The binder covered a run of β-strands, their adjoining loops and nearby helical residues on the expansin-like EG45 domain of Expansin-B17 from rice (Oryza sativa subsp. japonica). All structures and binding outcomes here were computed, and none came from an assay.

Target sequence: GGACGYGSLVDVVPMKARVGSVSPVLFKDGEGCGACYKVKCLDHGICSRRAVTVIVTDECPGGLCAFGRTHFDLSGAAFSRMAVAGAGGHLRDRGQLSVVYRRTACKYGGK

Starting minibinder, 75 residues: QPLELRASDLAGVDWTEGEPRPLTVDGRDVTYTPERFDDDPRPFVVVTDRDGNAYVRDLADPPVVVLDATARLAQ

Co-folded model of the target and the binder:
């Protein structure tokens, strides 16, 4: 499980596996573990205007995440929430999405 | 070549959420789109250049400049 001890976070039901691996600029050598972000996709043709809340559970150090870029590799549960109804496959086929994000309080759902 | 988007480049623009509108930054024709997070009354602006690069700026004071962030499906 991930650089943050990902398995123990999966046992905290309210997140329902809405998790992400983030580039080093957000991971901060582990200091970013457990931080929650609202992430909103900017392609209004295939994405809803709804932000998804994700929790950081791992680092994405290479590829799209390298060289100081800000990037989120999102779990399927998180990624699919950004699509308009019925567009999940179209969103997945788009591959990389431009997003905006904001740090937010973690919501663990109902008690 | 990336835009250097400053708060002064957005002086006088309409912050009402809506359709993309034209804007000129450093002699370059771009578009801006006011946006907001669904639980935040403060708008921000997405500026899109001709190459499709997106730049994000909070119109509130103090401004926050966020270069493109990206996401994709893990797995």
């Amino acid at each position: 499980g991930g650089a943050c001890g990902y398995g123990s976070l999966v046992d905290v039901v309210p997140m329902k596996a809405r998790v992400g691996s983030v580039s080093p600029v957000l991971f901060k050598d582990g200091e970013g573990c457990g931080a929650c972000y609202k992430v909103k996709c900017l392609d209004h043709g295939i994405c809803s205007r709804r932000a998804v809340t994700v929790i950081v559970t791992d680092e994405c150090p290479g590829g799209l995440c390298a060289f100081g870029r800000t990037h989120f590799d999102l779990s399927g549960a998180a990624f699919s929430r950004m699509a308009v109804a019925g567009a999940g496959g179209h969103l997945r086929d788009r591959g990389q999405l431009s997003v905006v994000y904001r740090r937010t309080a973690c919501k663990y759902g109902g008690k | 070549q990336p835009l250097e988007l400053r708060a002064s480049d957005l002086a006088g623009v309409d912050w009402t959420e809506g359709e993309p509108r034209p804007l000129t930054v450093d002699g370059r024709d771009v578009t801006y789109t006011p946006e907001r997070f669904d639980d935040d009354p403060r708008p921000f602006v997405v500026v899109t250049d001709r190459d499709g690069n997106a730049y994000v700026r909070d119109l509130a004071d103090p401004p926050v400049v966020v270069l493109d962030a990206t996401a994709r499906l893990a797995q």

In the starting model, the binder's fifth strand, around Ala69 to Leu73, made backbone hydrogen bonds with the target's strands, while its loop residue Phe37 lay across target Lys38, Lys40, Ala51 and Val100 to Arg102. This design was the first running best.

The A71M+L73Q candidate probably bound less tightly than the running best, by prediction. The pose shifted. Binder Ala71 had nestled against target Phe72, Leu74 and Val99, whereas Met71 lay by Phe79 and Arg92, the former partners of binder Leu73. Gln73 only grazed target Arg92, and binder Ala69 lost its backbone bond to target Val99, suggesting disturbed strand pairing.

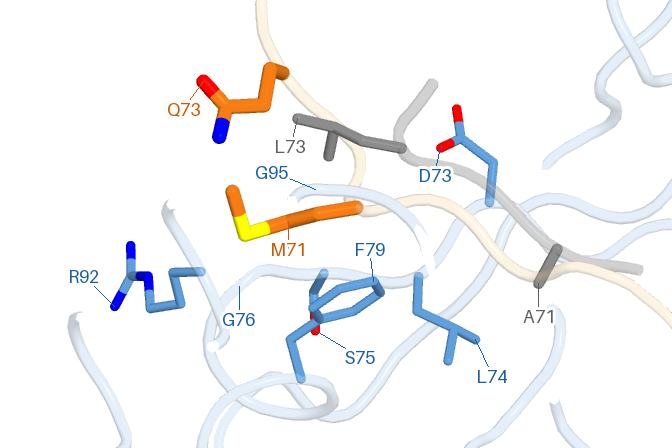
A71M+L73Q near target Phe79, Arg92 and Gly95, with the old binder laid onto the new pose, old side chains gray, new ones orange and target residues blue. Here and below, any dashes link polar atoms that lie close in one sampled model; the text counts only contacts that most of the models share.

F44W+A71N was predicted to reduce affinity sharply. Binder Phe44, on the third strand, had rested on target Val100, but this candidate could not be placed reliably. Extra bulk there, or a polar amide in Ala71's hydrophobic niche, may have been responsible.

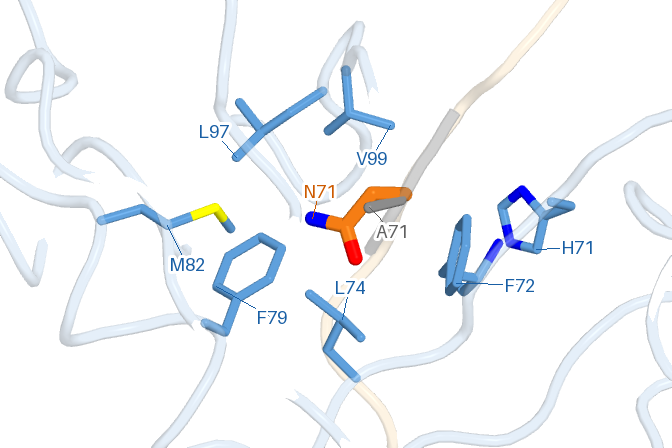
A71N among target Phe72, Leu74 and Val99.

Carrying D38Y+R72F, the binder was modelled as weaker, with no dependable pose. Its loop residue Asp38 had hardly met the target, while its Arg72 had lain against target Leu64 and His71 and paired with Asp73. Losing that salt bridge was a plausible cause, though neither mutation was tested alone.

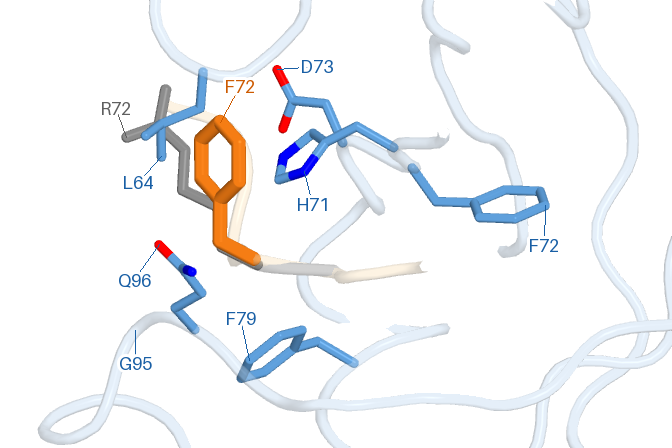
R72F near target Leu64, His71 and Asp73.

Against the target, V66A+A69Q made for essentially unchanged predicted binding, and the start remained the running best. Binder loop position 66 gave up a marginal touch on target Tyr101. Gln69 kept alanine's contacts and added a hydrogen bond to the backbone of target Val99, while salt bridges to target Arg49 disappeared elsewhere.

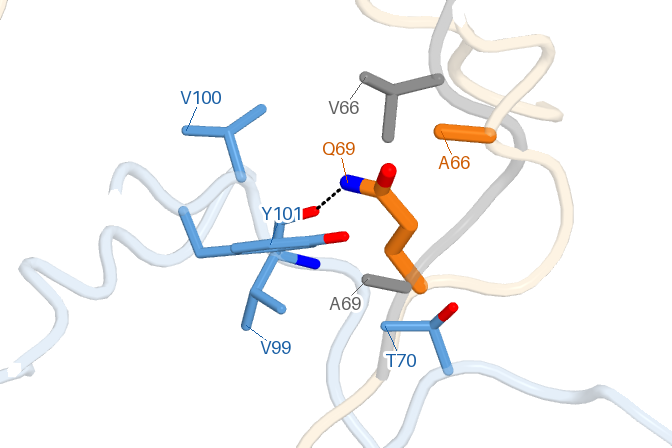
V66A+A69Q beside target Thr70, Val99 and Tyr101.

The V30L+R36K candidate was computed to bind about as tightly as the running best. Binder position 30, on the second strand, had no lasting target contact with either side chain. Lys36 preserved the loop's positive charge but lost Arg36's backbone hydrogen bond to target Lys40, apparently at little cost.

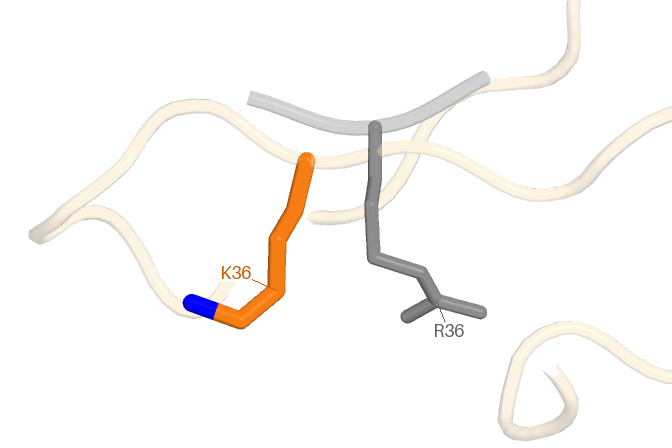
R36K, with no target residue near enough to draw.

E35H was affinity-neutral in the prediction. Binder Glu35, on the second strand, had formed salt bridges with target Lys40 and Arg49 and a hydrogen bond to His44; histidine merely brushed Lys40 and Leu42. Those charge pairs seemed dispensable, perhaps because water competes well for surface charges.

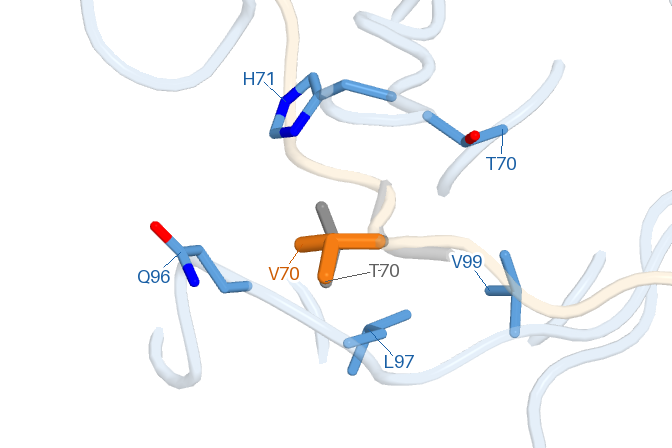
E35H near target Lys40, Leu42, His44 and Arg49.

With T70V+L73Y, the binder's expected affinity was much like that of the running best. Binder Val70 lacked threonine's hydroxyl and lost the hydrogen bonding to target His71, but kept its backbone bonds to target Thr70 and Phe72. Binder Tyr73 still covered target Phe79 and Arg92 and also reached Gly76.

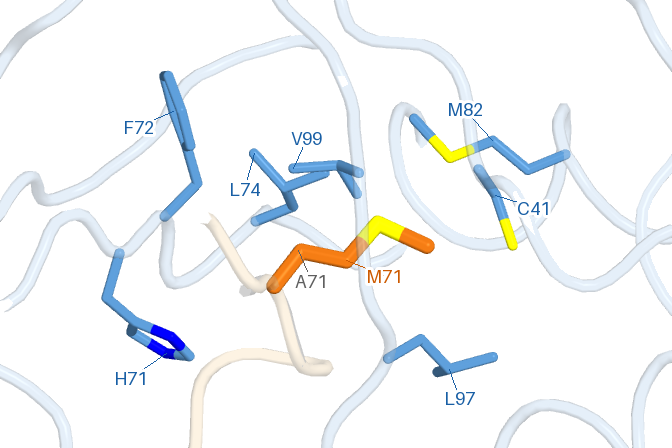
T70V beside target Thr70, His71 and Gln96.

F37W+A71M made for a binder of about the same predicted strength. Trp37 covered the same target patch as phenylalanine. Met71 retained alanine's partners and reached further, to target Cys41, Phe79 and Met82, so the niche could apparently accept a flexible chain, though the pair brought no net gain.

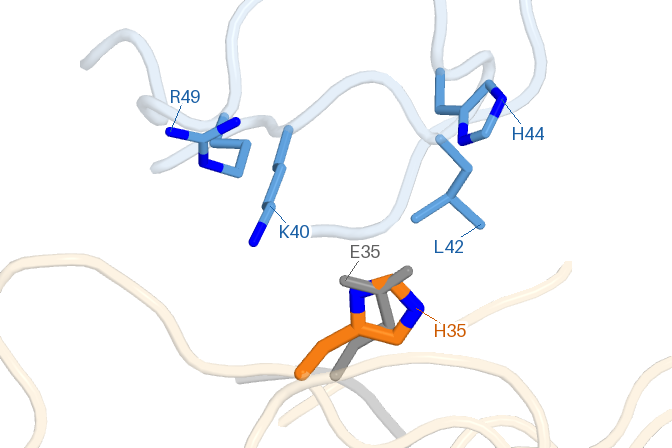
A71M among target Cys41, Phe72, Leu74 and Met82.

The T70N candidate was predicted to hold the target about as tightly as the running best. Binder Asn70 lost threonine's side-chain hydrogen bond to target His71 but kept the backbone bonds and the contact with target Gln96. Main-chain pairing seemed to matter more here than the hydroxyl.

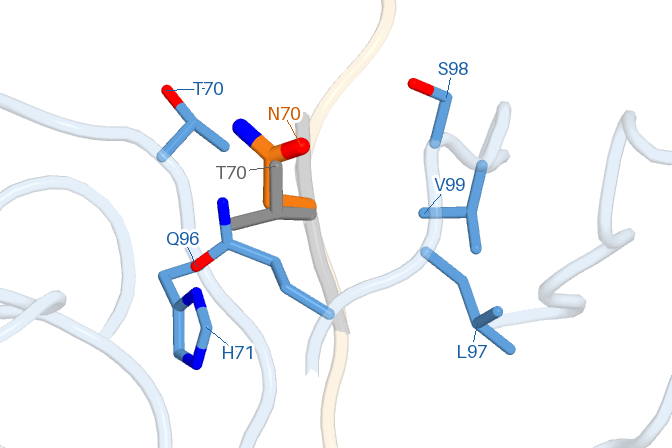
T70N near target Thr70, His71 and Gln96.

A71F was computed to be affinity-reducing. Binder Phe71 kept alanine's contacts and added target Val39, Phe79 and Met82, while nearby binder Ala69 came off target Thr70. The added packing did not explain the decline; a rigid ring may have strained a niche to which methionine could adapt.

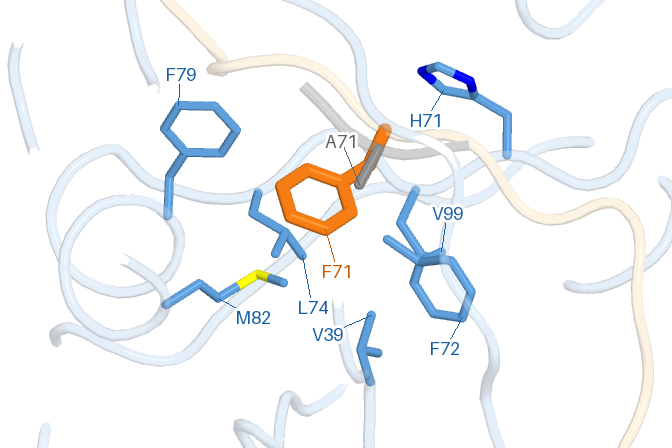
A71F among target Val39, Phe72, Phe79 and Met82.

Carrying F37D+A69M, the binder was expected to be far weaker, and no trustworthy complex emerged. Aspartate removed the aromatic ring that had spanned the target patch around Lys38 and Val100, a likely cost. Methionine, replacing a small residue beside target Thr70 and Tyr101, could also have contributed.

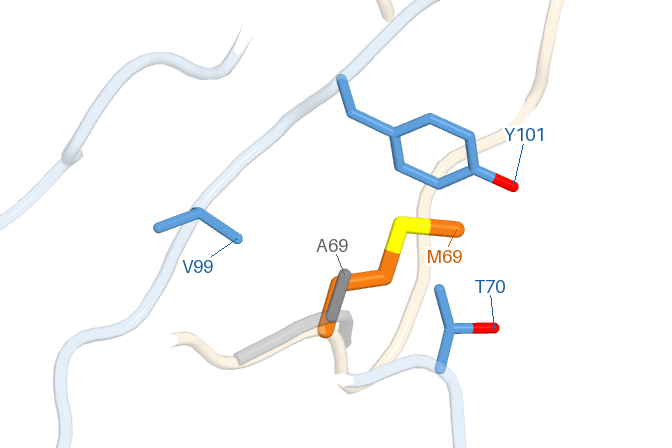
A69M near target Thr70, Val99 and Tyr101.

Against the target, R50E+V64D made for a far better binder in the model and became the running best. Neither loop position had held a steady contact before. Asp64 now formed a salt bridge with target Arg102, while Glu50 remained unengaged. Both mutations made the binder more negative, which may have suited this lysine- and arginine-bearing face, but their shares were not separated.

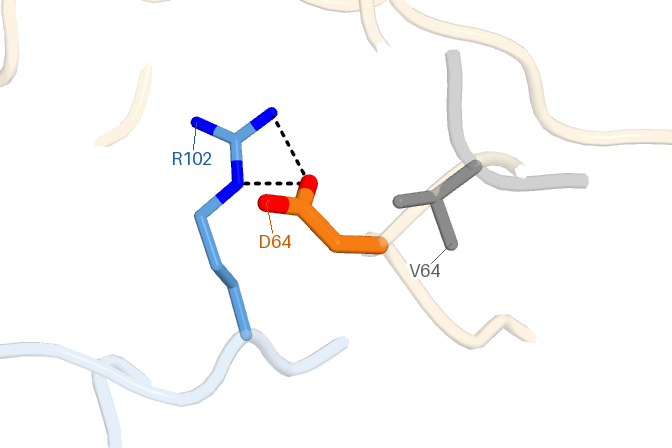
V64D beside target Arg102, with the old binder laid onto the new pose.

The D68L+L73A candidate was predicted to bind more tightly than the running best, and both fifth-strand mutations were carried forward. Binder Asp68 had skimmed target Thr70; leucine also lay loosely near Leu42 and Val99 to Tyr101, largely hydrophobic surroundings that may have preferred an uncharged neighbor. Binder Ala73 still met target Phe79 and Arg92 despite its smaller size.

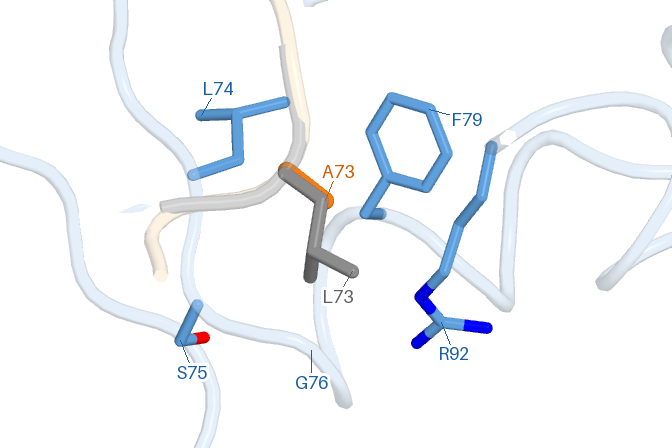
L73A near target Leu74, Phe79 and Arg92.

L68V+A69Q was modelled as strongly affinity-reducing and was not kept. Binder Val68 took over Ala69's packing against target Thr70, Phe72 and Tyr101 and its backbone bond to Val99, leaving binder Gln69 with only glancing contacts. This suggested a local slip in strand register. Gln69 had been tolerated alongside V66A, so its effect may have depended on its neighbors.

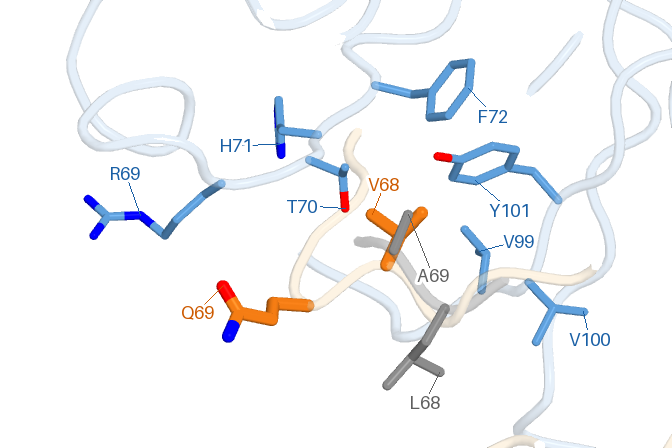
L68V+A69Q beside target Thr70, Phe72, Val99 and Tyr101.

With F37W+T70H, the binder was computed to be far weaker than the running best. Trp37 kept phenylalanine's partners. Binder His70 kept the backbone pairing, lost the side-chain hydrogen bond to target His71 and touched Ser98. Since Trp37 and the loss of that bond had each been tolerated earlier, the contacts did not explain so large a drop.

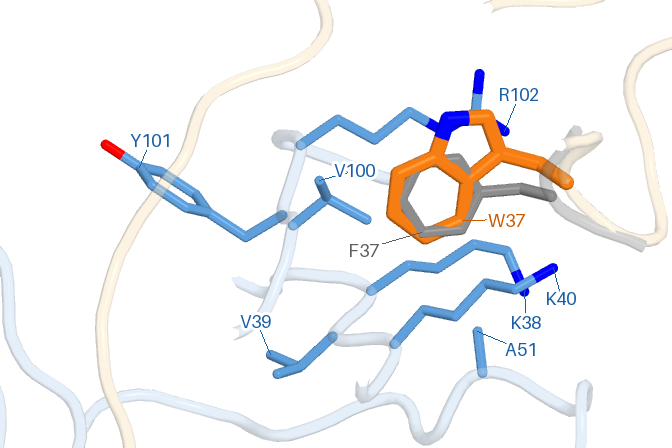
F37W against target Lys38, Lys40, Val100 and Arg102.

A54R made for better predicted binding and joined the running best. Binder Ala54, on the fourth strand, had made no stable contact. Arginine reached across to target Leu42 and Ser98, hydrogen-bonded to Ser98 and formed a salt bridge with Asp43. Its length and charge probably supplied the gain, even though a more negative binder had been favored earlier.

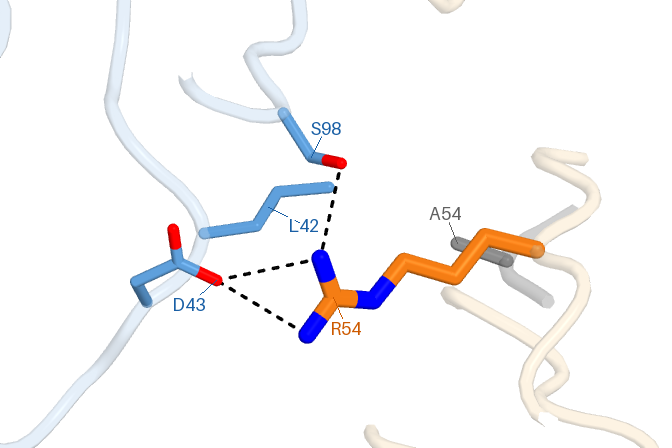
A54R beside target Leu42, Asp43 and Ser98.

The best design overall carried R50E+A54R+V64D+D68L+L73A. It was predicted to bind far better than the start, with a confidently modelled interface.

Final sequence: QPLELRASDLAGVDWTEGEPRPLTVDGRDVTYTPERFDDDPRPFVVVTDEDGNRYVRDLADPPDVVLLATARAAQ

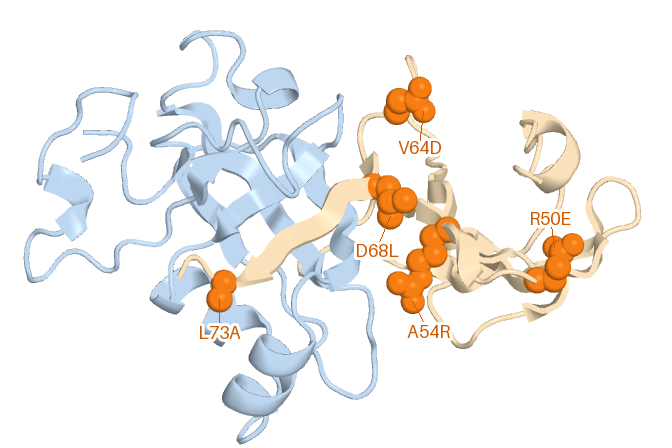
The whole final complex, with the target pale blue, the binder pale orange and side chains that differ from the start as orange spheres.

Taken together, the predictions favored a binder strand, from Leu67 to Ala73, paired backbone to backbone with the target. Alanine suited positions 69 and 71, and Arg72 complemented target Asp73. Binder position 70 accepted threonine, valine or asparagine, while alanine, leucine or tyrosine at 73 kept contact with target Phe79 and Arg92. Leu68 and Ala73 were favored as a pair. Away from the strand, the models favored an aromatic residue at binder position 37, Phe44 against target Val100, and arginine at 54 facing target Asp43. Acidic residues at binder positions 50 and 64 helped together, although Asp64's salt bridge was not among the final model's contacts.

The clearest thing to avoid was phenylalanine at binder position 71, which lowered predicted affinity by itself. Asp37, Trp44, Val68, Met69, His70, Asn71, Tyr38, Phe72 and, less certainly, Gln73 appeared only in unfavorable pairs, so each remained a suspect. In these models, simply enlarging side chains already at the interface brought no gain, whereas improvements accompanied intact strand pairing and charges matched to their local surroundings.